An exposed β-sheet asks two things of a binder: backbone partners for the hydrogen-bonding groups along its edge, and cover for the nonpolar side chains on its face, all without clashing with the charges around the rim. Here the sheet belonged to a sugar/maltose fermentation stimulation protein homolog from Gammaproteobacteria, possibly a single domain of it, and the binder was an 84-residue miniprotein. All structures and binding outcomes below were computed, and none was measured in an assay.

Target sequence: MKYGQENSRVDILLQDSDRADCYIEVKSVTLLDEGNTGQGYFPDAKTTRGQKHLRELTEMVQSGHRAVLFFAVLHSGIEKVSAAHHIDAKYSQLLEQARQAGVEVICYKAAFSDNEMALTSALDFIQK

Starting binder: HLKEVKSVRLRKVRKDGEDYALIELTFGPGEGVDQAAVVSRVREAMKRQNFSEEERRRIDRGLRIAAVAVARLDASRAIIPPNQ

In the starting model, the binder's third strand paired with the target's backbone at Leu13 and Gln15. Its second helix lay across the target's Ile12, Leu14, Phe70, Tyr108 and Leu119. Each variant was built on the working design, meaning the best so far, and compared with it. Mutated residues always belong to the binder, and the partners they touch belong to the target.

The first variant was L73E/S76K/R77K. Leu73, on the second helix, had packed against the target's Leu14, Arg66 and Ile106, while Ser76 and Arg77 paired with the Gln15 backbone. The binder was predicted to bind less readily. Glu73 formed salt bridges with Arg19 and Arg66, and Lys76 with Asp16, but Glu73 left Ile106 and sat near Glu104. Lost nonpolar cover and like-charge repulsion may have outweighed the new ion pairs.

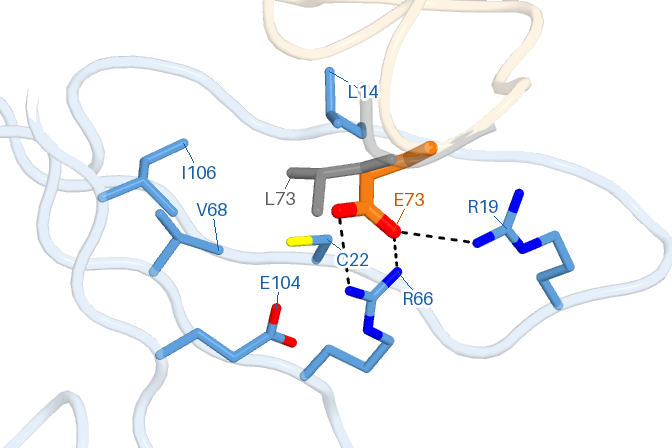
L73E near the target's Leu14, Arg19, Arg66, Glu104 and Ile106, with the old side chain gray, the new one orange and target residues blue. The close-ups each come from a single predicted structure, whose polar contacts are dashed; the description keeps to bonds found in a majority of the models.

In K15W/V70I, Lys15 of the first strand had rested on the target's Met1, and Val70 of the second helix had grazed Leu14. The modelled interaction was essentially unaffected, and the working design stayed. Trp15 and Ile70 repeated those contacts, so the added bulk apparently found little to do.

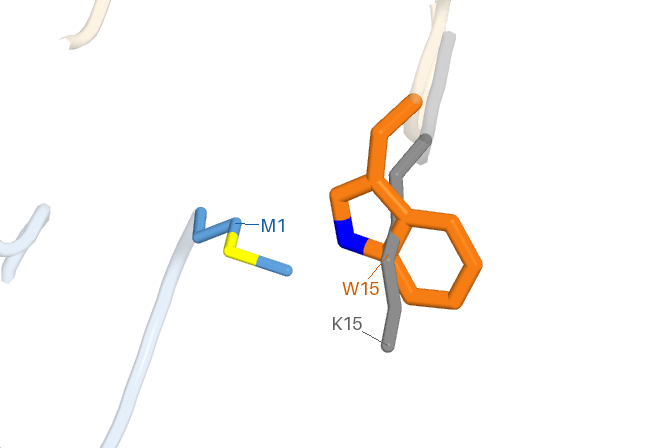
K15W beside the target's Met1.

I65A/V68I altered the middle of the second helix, where Ile65 had covered the target's Ile12, Val26, Phe70 and Leu119, and Val68 had met Phe70, Tyr108 and Leu119. With these in place, predicted binding was worse. Ile68 kept its partners, but Ala65 reached only Phe70. A methyl group probably left this hydrophobic patch underfilled.

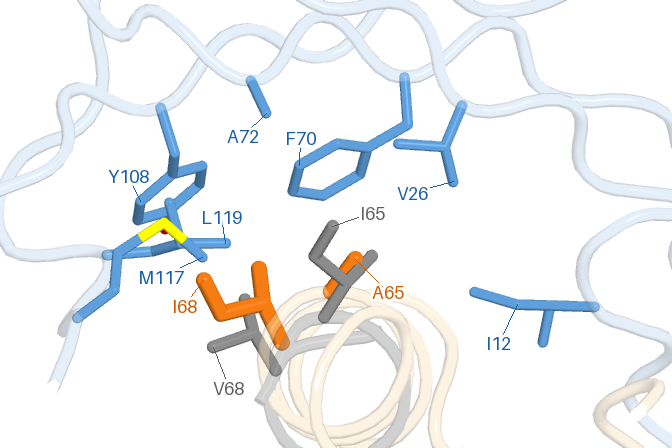
I65A/V68I among the target's Ile12, Val26, Phe70, Tyr108 and Leu119.

V68P/A69V replaced the same Val68 and its neighbor Ala69, which had touched the target's Leu14. This binder was expected to bind far less readily. Val69 added Ile24 and Phe70, but Pro68 retained only Tyr108. Proline lacks the amide hydrogen that a helix needs and may have distorted this one.

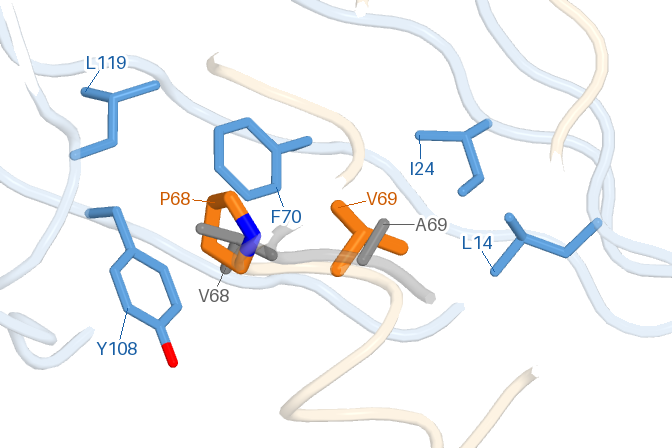
V68P/A69V against the target's Leu14, Ile24, Phe70, Tyr108 and Leu119.

R61Q/R77N changed Arg61, a helix residue with no steady partner, and Arg77, which had packed and paired with the target's Gln15. The predicted interaction suffered greatly, and the binder could not be placed reliably. Both mutations removed positive charge, but no contacts were available to test that explanation.

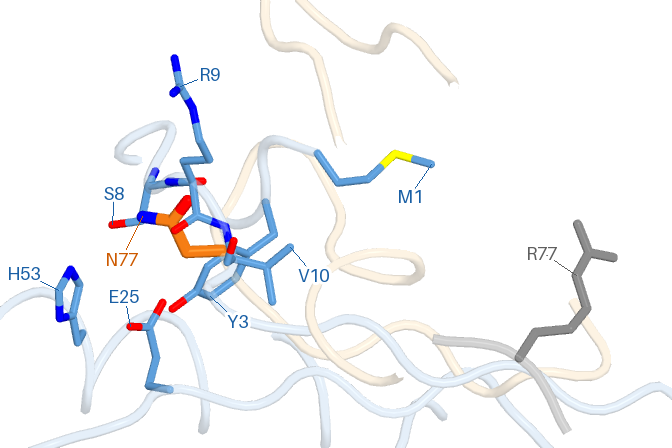
R77N, with the variant laid onto the earlier pose, shown with the target's Met1, Tyr3, Arg9 and Val10.

L73E/S76K/I79V revisited Leu73 by the target's Leu14 and Ser76 by Gln15, and also changed Ile79, which had packed on Met1 and Leu13. Computed binding was much worse. Glu73 again approached Glu104, Lys76 only brushed Gln15 and Asp16, and Val79 kept just its backbone bond to Leu13. Weakening the helix contact and strand pairing together was a likely cause.

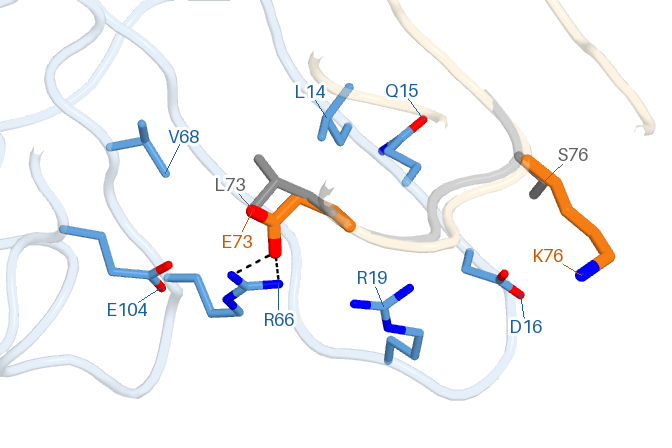
L73E/S76K near the target's Leu14, Gln15, Asp16, Arg66 and Glu104.

In Y20W/V68I/P81Q, Tyr20 of the second strand had hydrogen-bonded to the target's Met1 backbone, Val68 had sat on the hydrophobic face, and Pro81 had rested on Arg9, Val10 and Asp11. The model had this variant binding less readily. Gln81 gained backbone pairing with Asp11, but Trp20 lost the Met1 bond and Ile68 left Phe70. The new pairing seemingly could not offset thinner packing.

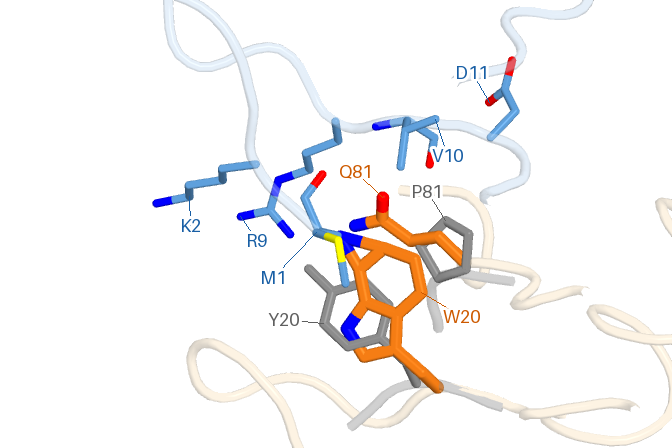
P81Q and Y20W by the target's Met1, Arg9, Val10 and Asp11.

Y20W/R72K again replaced Tyr20 at the target's Met1, along with Arg72, which had hydrogen-bonded to Tyr108 from the second helix. The computed interaction suffered. Trp20 packed on Met1 and Lys72 on Ile106, but neither kept its hydrogen bond, and either loss could have contributed.

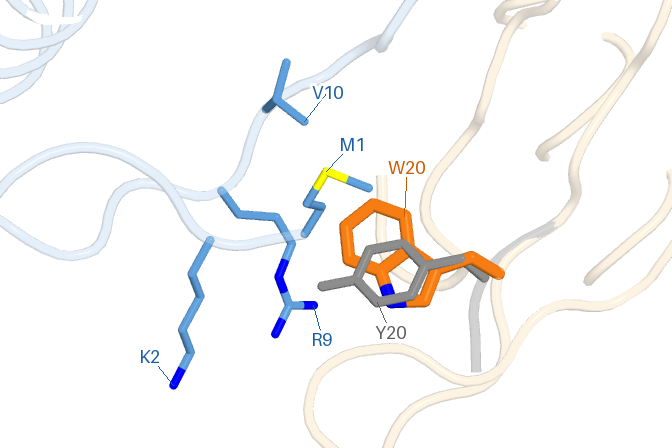
Y20W beside the target's Met1, Lys2, Arg9 and Val10.

L73Q/D74N changed Leu73, on the target's Leu14 and Ile106, and the loop residue Asp74, which had skimmed Asp16 and Arg19. With these in place, the binder was predicted to bind worse. Gln73 hydrogen-bonded to Arg66 and Glu104 but left Ile106, while Asn74 stayed peripheral. Even a neutral polar group seemed a poor substitute for leucine.

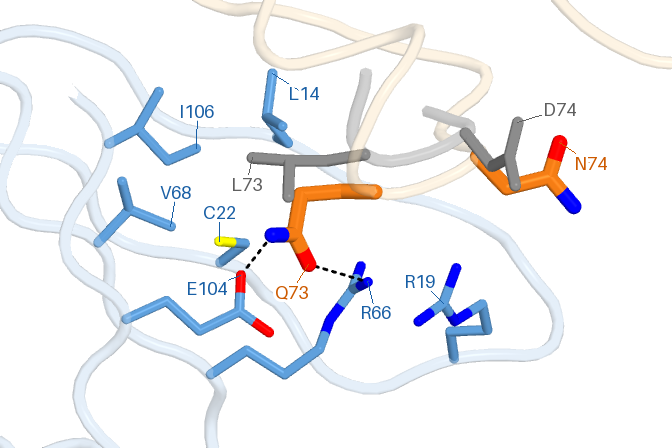
L73Q/D74N near the target's Leu14, Cys22, Arg66, Glu104 and Ile106.

D16H/R43L/D74N replaced an unengaged loop residue, Asp16, the first helix's Arg43, which had formed a salt bridge with the target's Glu116, and the marginal Asp74. The binder was expected to bind far less readily. It docked differently, with His16 on the target's Lys52 and Glu56 and Leu43 free of contacts. Which mutation moved it was unclear.

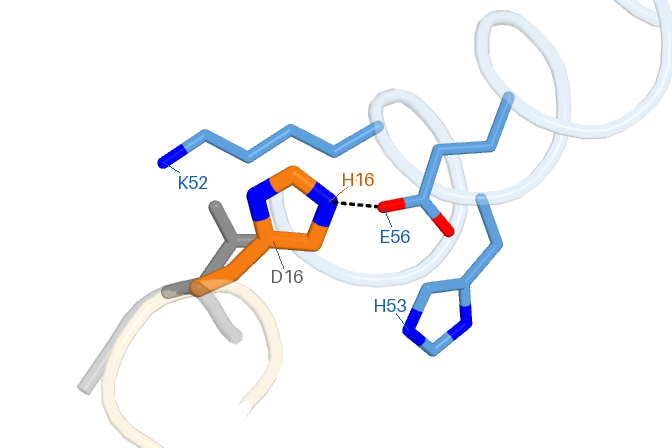
D16H by the target's Lys52, His53 and Glu56, with the old binder laid onto the new pose.

R61M/A66S/L73K changed the unpartnered Arg61, Ala66 at the fringe of the target's Ile12, and Leu73 on Leu14. The modelled interaction suffered badly, leaving no trustworthy arrangement. Lysine would bring positive charge near the target's Arg66, though its share of the loss could not be separated.

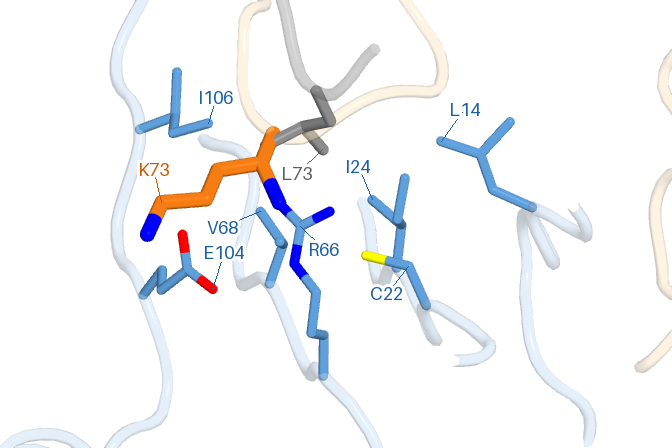
L73K with the target's Leu14, Arg66, Glu104 and Ile106.

In K15R/L73G/D74T, the old residues had met the target's Met1, the Leu14 and Ile106 patch, and the edge of Arg19, respectively. Predicted binding was far worse. Thr74 hydrogen-bonded to Arg19, but Arg15 found no partner, Gly73 hardly reached the target, and the binder shifted. Glycine offers no side chain to pack and tends to loosen helices, which plausibly contributed.

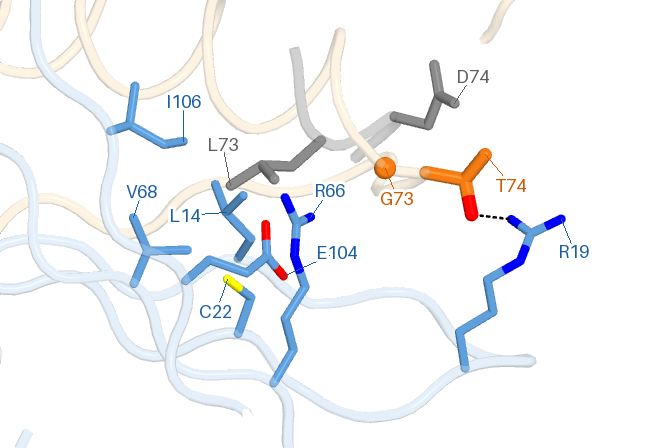
L73G/D74T near the target's Leu14, Arg19, Arg66 and Ile106.

A69F/V70A/Q84M altered Ala69 and Val70, both by the target's Leu14, and the terminal Gln84, loosely near Arg9 through Asp11. Binding was computed to occur far less readily, and no dependable complex emerged. A phenyl ring at position 69 may have been too large to fit between helix and sheet.

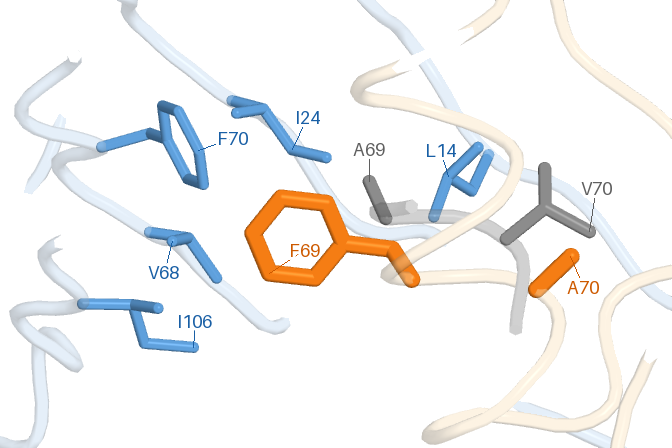
A69F/V70A with the target's Leu14, Ile24, Phe70 and Ile106.

R43Q/R61P/R64K replaced the unpartnered Arg61 and the arginines that had formed salt bridges with the target's Glu116. Arg64 had also packed on Met117 and bonded to its backbone. The predicted interaction suffered severely, with no reliable placement. A proline in the helix and the loss of Arg64's guanidinium group were both plausible causes.

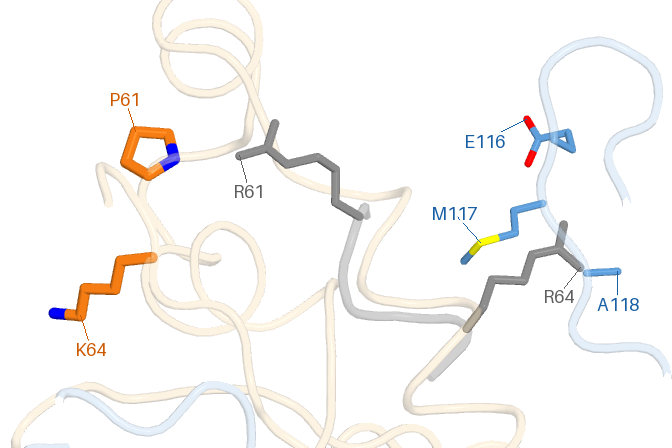
R64K and R61P near the target's Glu116, Met117 and Ala118, with the variant laid onto the earlier pose.

K15V/I79T/P81Y changed Lys15 on the target's Met1, Ile79 on Met1 and Leu13, and Pro81 on Arg9 through Asp11. With these in place, predicted binding was far better, and this became the working design. Val15 packed on Arg9, and Thr79 kept the Leu13 backbone bond. Tyr81 paired with the Asp11 backbone while packing on Met1, Val10 and Asp11, and the binder's Asp16 gained a salt bridge to the target's Lys2. Replacing proline frees an amide hydrogen, but Gln81 had paired too, in a poorer variant. Pairing combined with aromatic packing and strand-favoring residues may explain the gain, though no mutation was isolated.

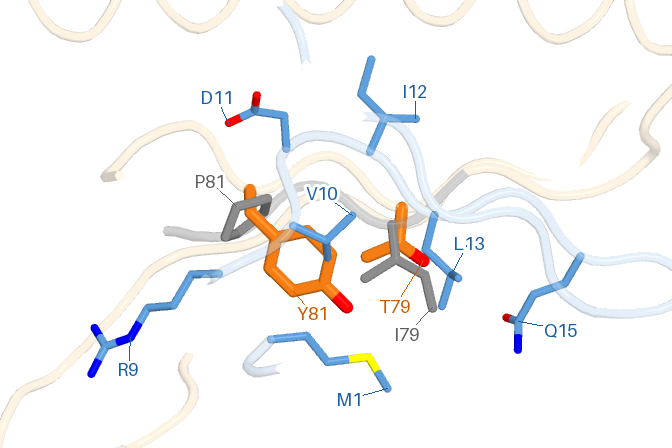
P81Y and I79T along the target's Met1, Val10, Asp11 and Leu13.

R43Y/V70L, made on that design, replaced Arg43, the salt-bridge partner of the target's Glu116, and Val70, which had grazed Leu14. The binder was predicted to bind more readily, and both mutations were carried forward. Tyr43 only brushed Glu116, whereas Leu70 packed on Leu14, and the binder's Asp60 bonded to the Met117 backbone despite lying near Glu116. Leucine's reach and helix preference may have helped where isoleucine had added no packing. The Arg43 salt bridge appeared dispensable here.

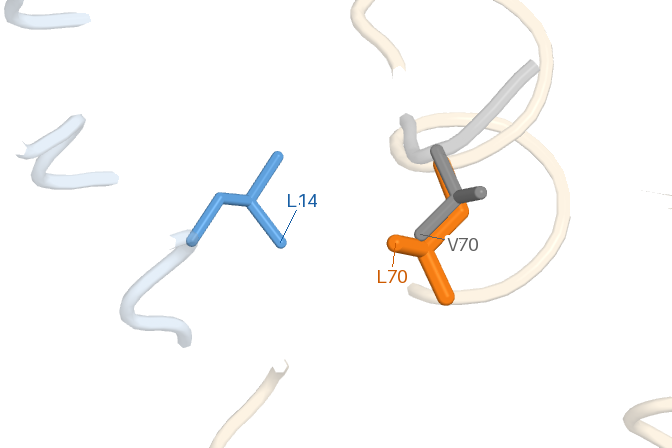
V70L beside the target's Leu14.

K6L/N83R changed Lys6, an unengaged first-strand residue, and Asn83, which had hydrogen-bonded to the target's Asp11 from the binder's tail. The modelled interaction suffered greatly. Leu6 touched nothing, and Arg83 formed salt bridges with Asp11 and Glu25 but lay close to Arg9. That repulsion, or an effect of Leu6 on the binder's fold, may have been responsible.

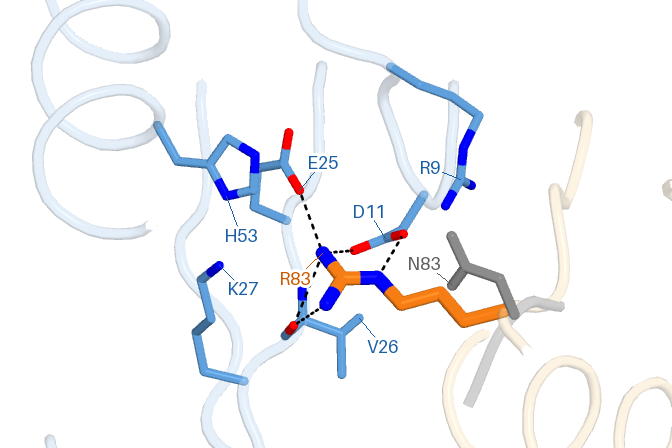
N83R among the target's Arg9, Asp11 and Glu25.

In D60N/R64Y/D74V, Asp60 and Arg64 had engaged the target's Glu116 and Met117, and Asp74 had made a backbone bond to Arg19. With these replaced, computed binding was much worse. Tyr64 packed along Asn115 through Met117 but could not form a salt bridge. Asn60 disengaged, Val74 lost the Arg19 bond, and the binder shifted, pulling its Ile65 off Leu119. The original polar network probably helped seat the helix.

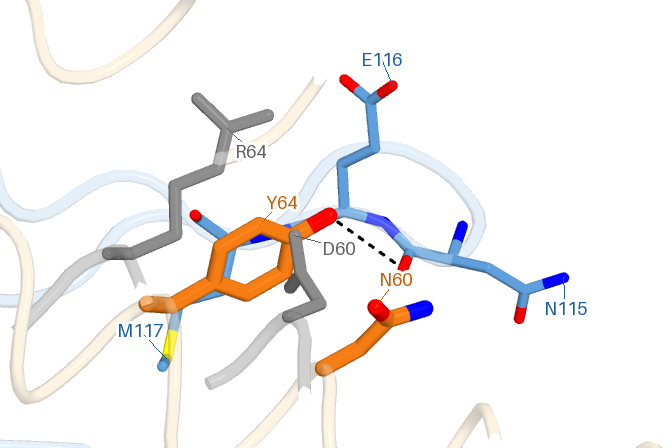
R64Y and D60N near the target's Asn115, Glu116 and Met117.

V15A/Y43S/A75V replaced Val15 on the target's Arg9, Tyr43 near Glu116, and the loop residue Ala75 on Leu14. The binder was expected to bind far less readily. Val75 still met Leu14, but Ala15 and Ser43 largely lost touch, and the binder's Asp60 released Glu116 and Met117. The smaller side chains may have withdrawn support from both ends of the interface.

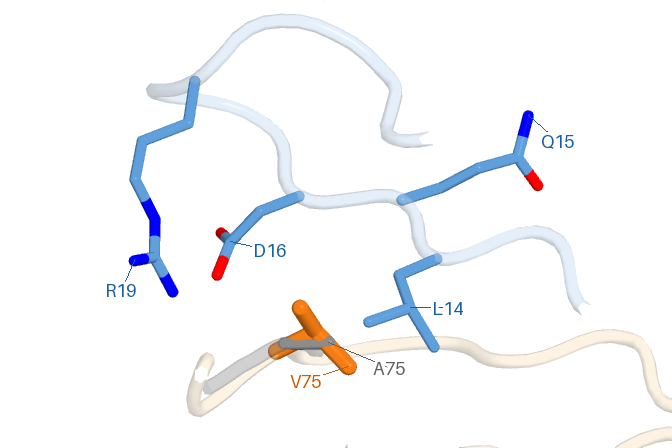
A75V near the target's Leu14, Gln15, Asp16 and Arg19.

The best design overall carried K15V/R43Y/V70L/I79T/P81Y. It had a confidently modelled interface and was predicted to bind far better than the start.

Final binder: HLKEVKSVRLRKVRVDGEDYALIELTFGPGEGVDQAAVVSRVYEAMKRQNFSEEERRRIDRGLRIAAVALARLDASRATIYPNQ

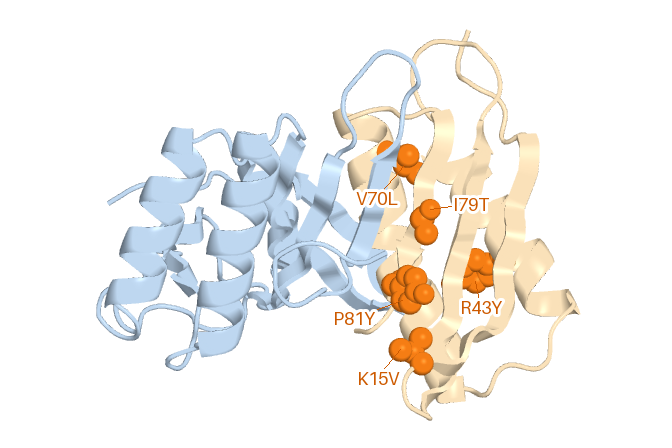
The whole final complex, with the target pale blue, the binder pale orange and the side chains that differ from the start as orange spheres.

Taken together, the predictions favored a binder strand paired with the target's Asp11, Leu13 and Gln15, through Tyr81, Thr79, Ser76 and Arg77, with Val15 covering the target's Arg9. On the helix they favored aliphatic side chains: Ile65 and Val68 over the target's Phe70 and Leu119, Leu70 and Leu73 over Leu14, and a small residue at position 69. At the rim they favored Arg64 and Asp60 against the target's Glu116 and Met117, and a neutral Asn83 at Asp11. Variants fared worse when they put proline in the helix, shrank Ile65, replaced Leu73 with a polar residue or glycine, or added salt bridges beside a like charge. Because mutations always came in groups, these preferences remain inferences about each position.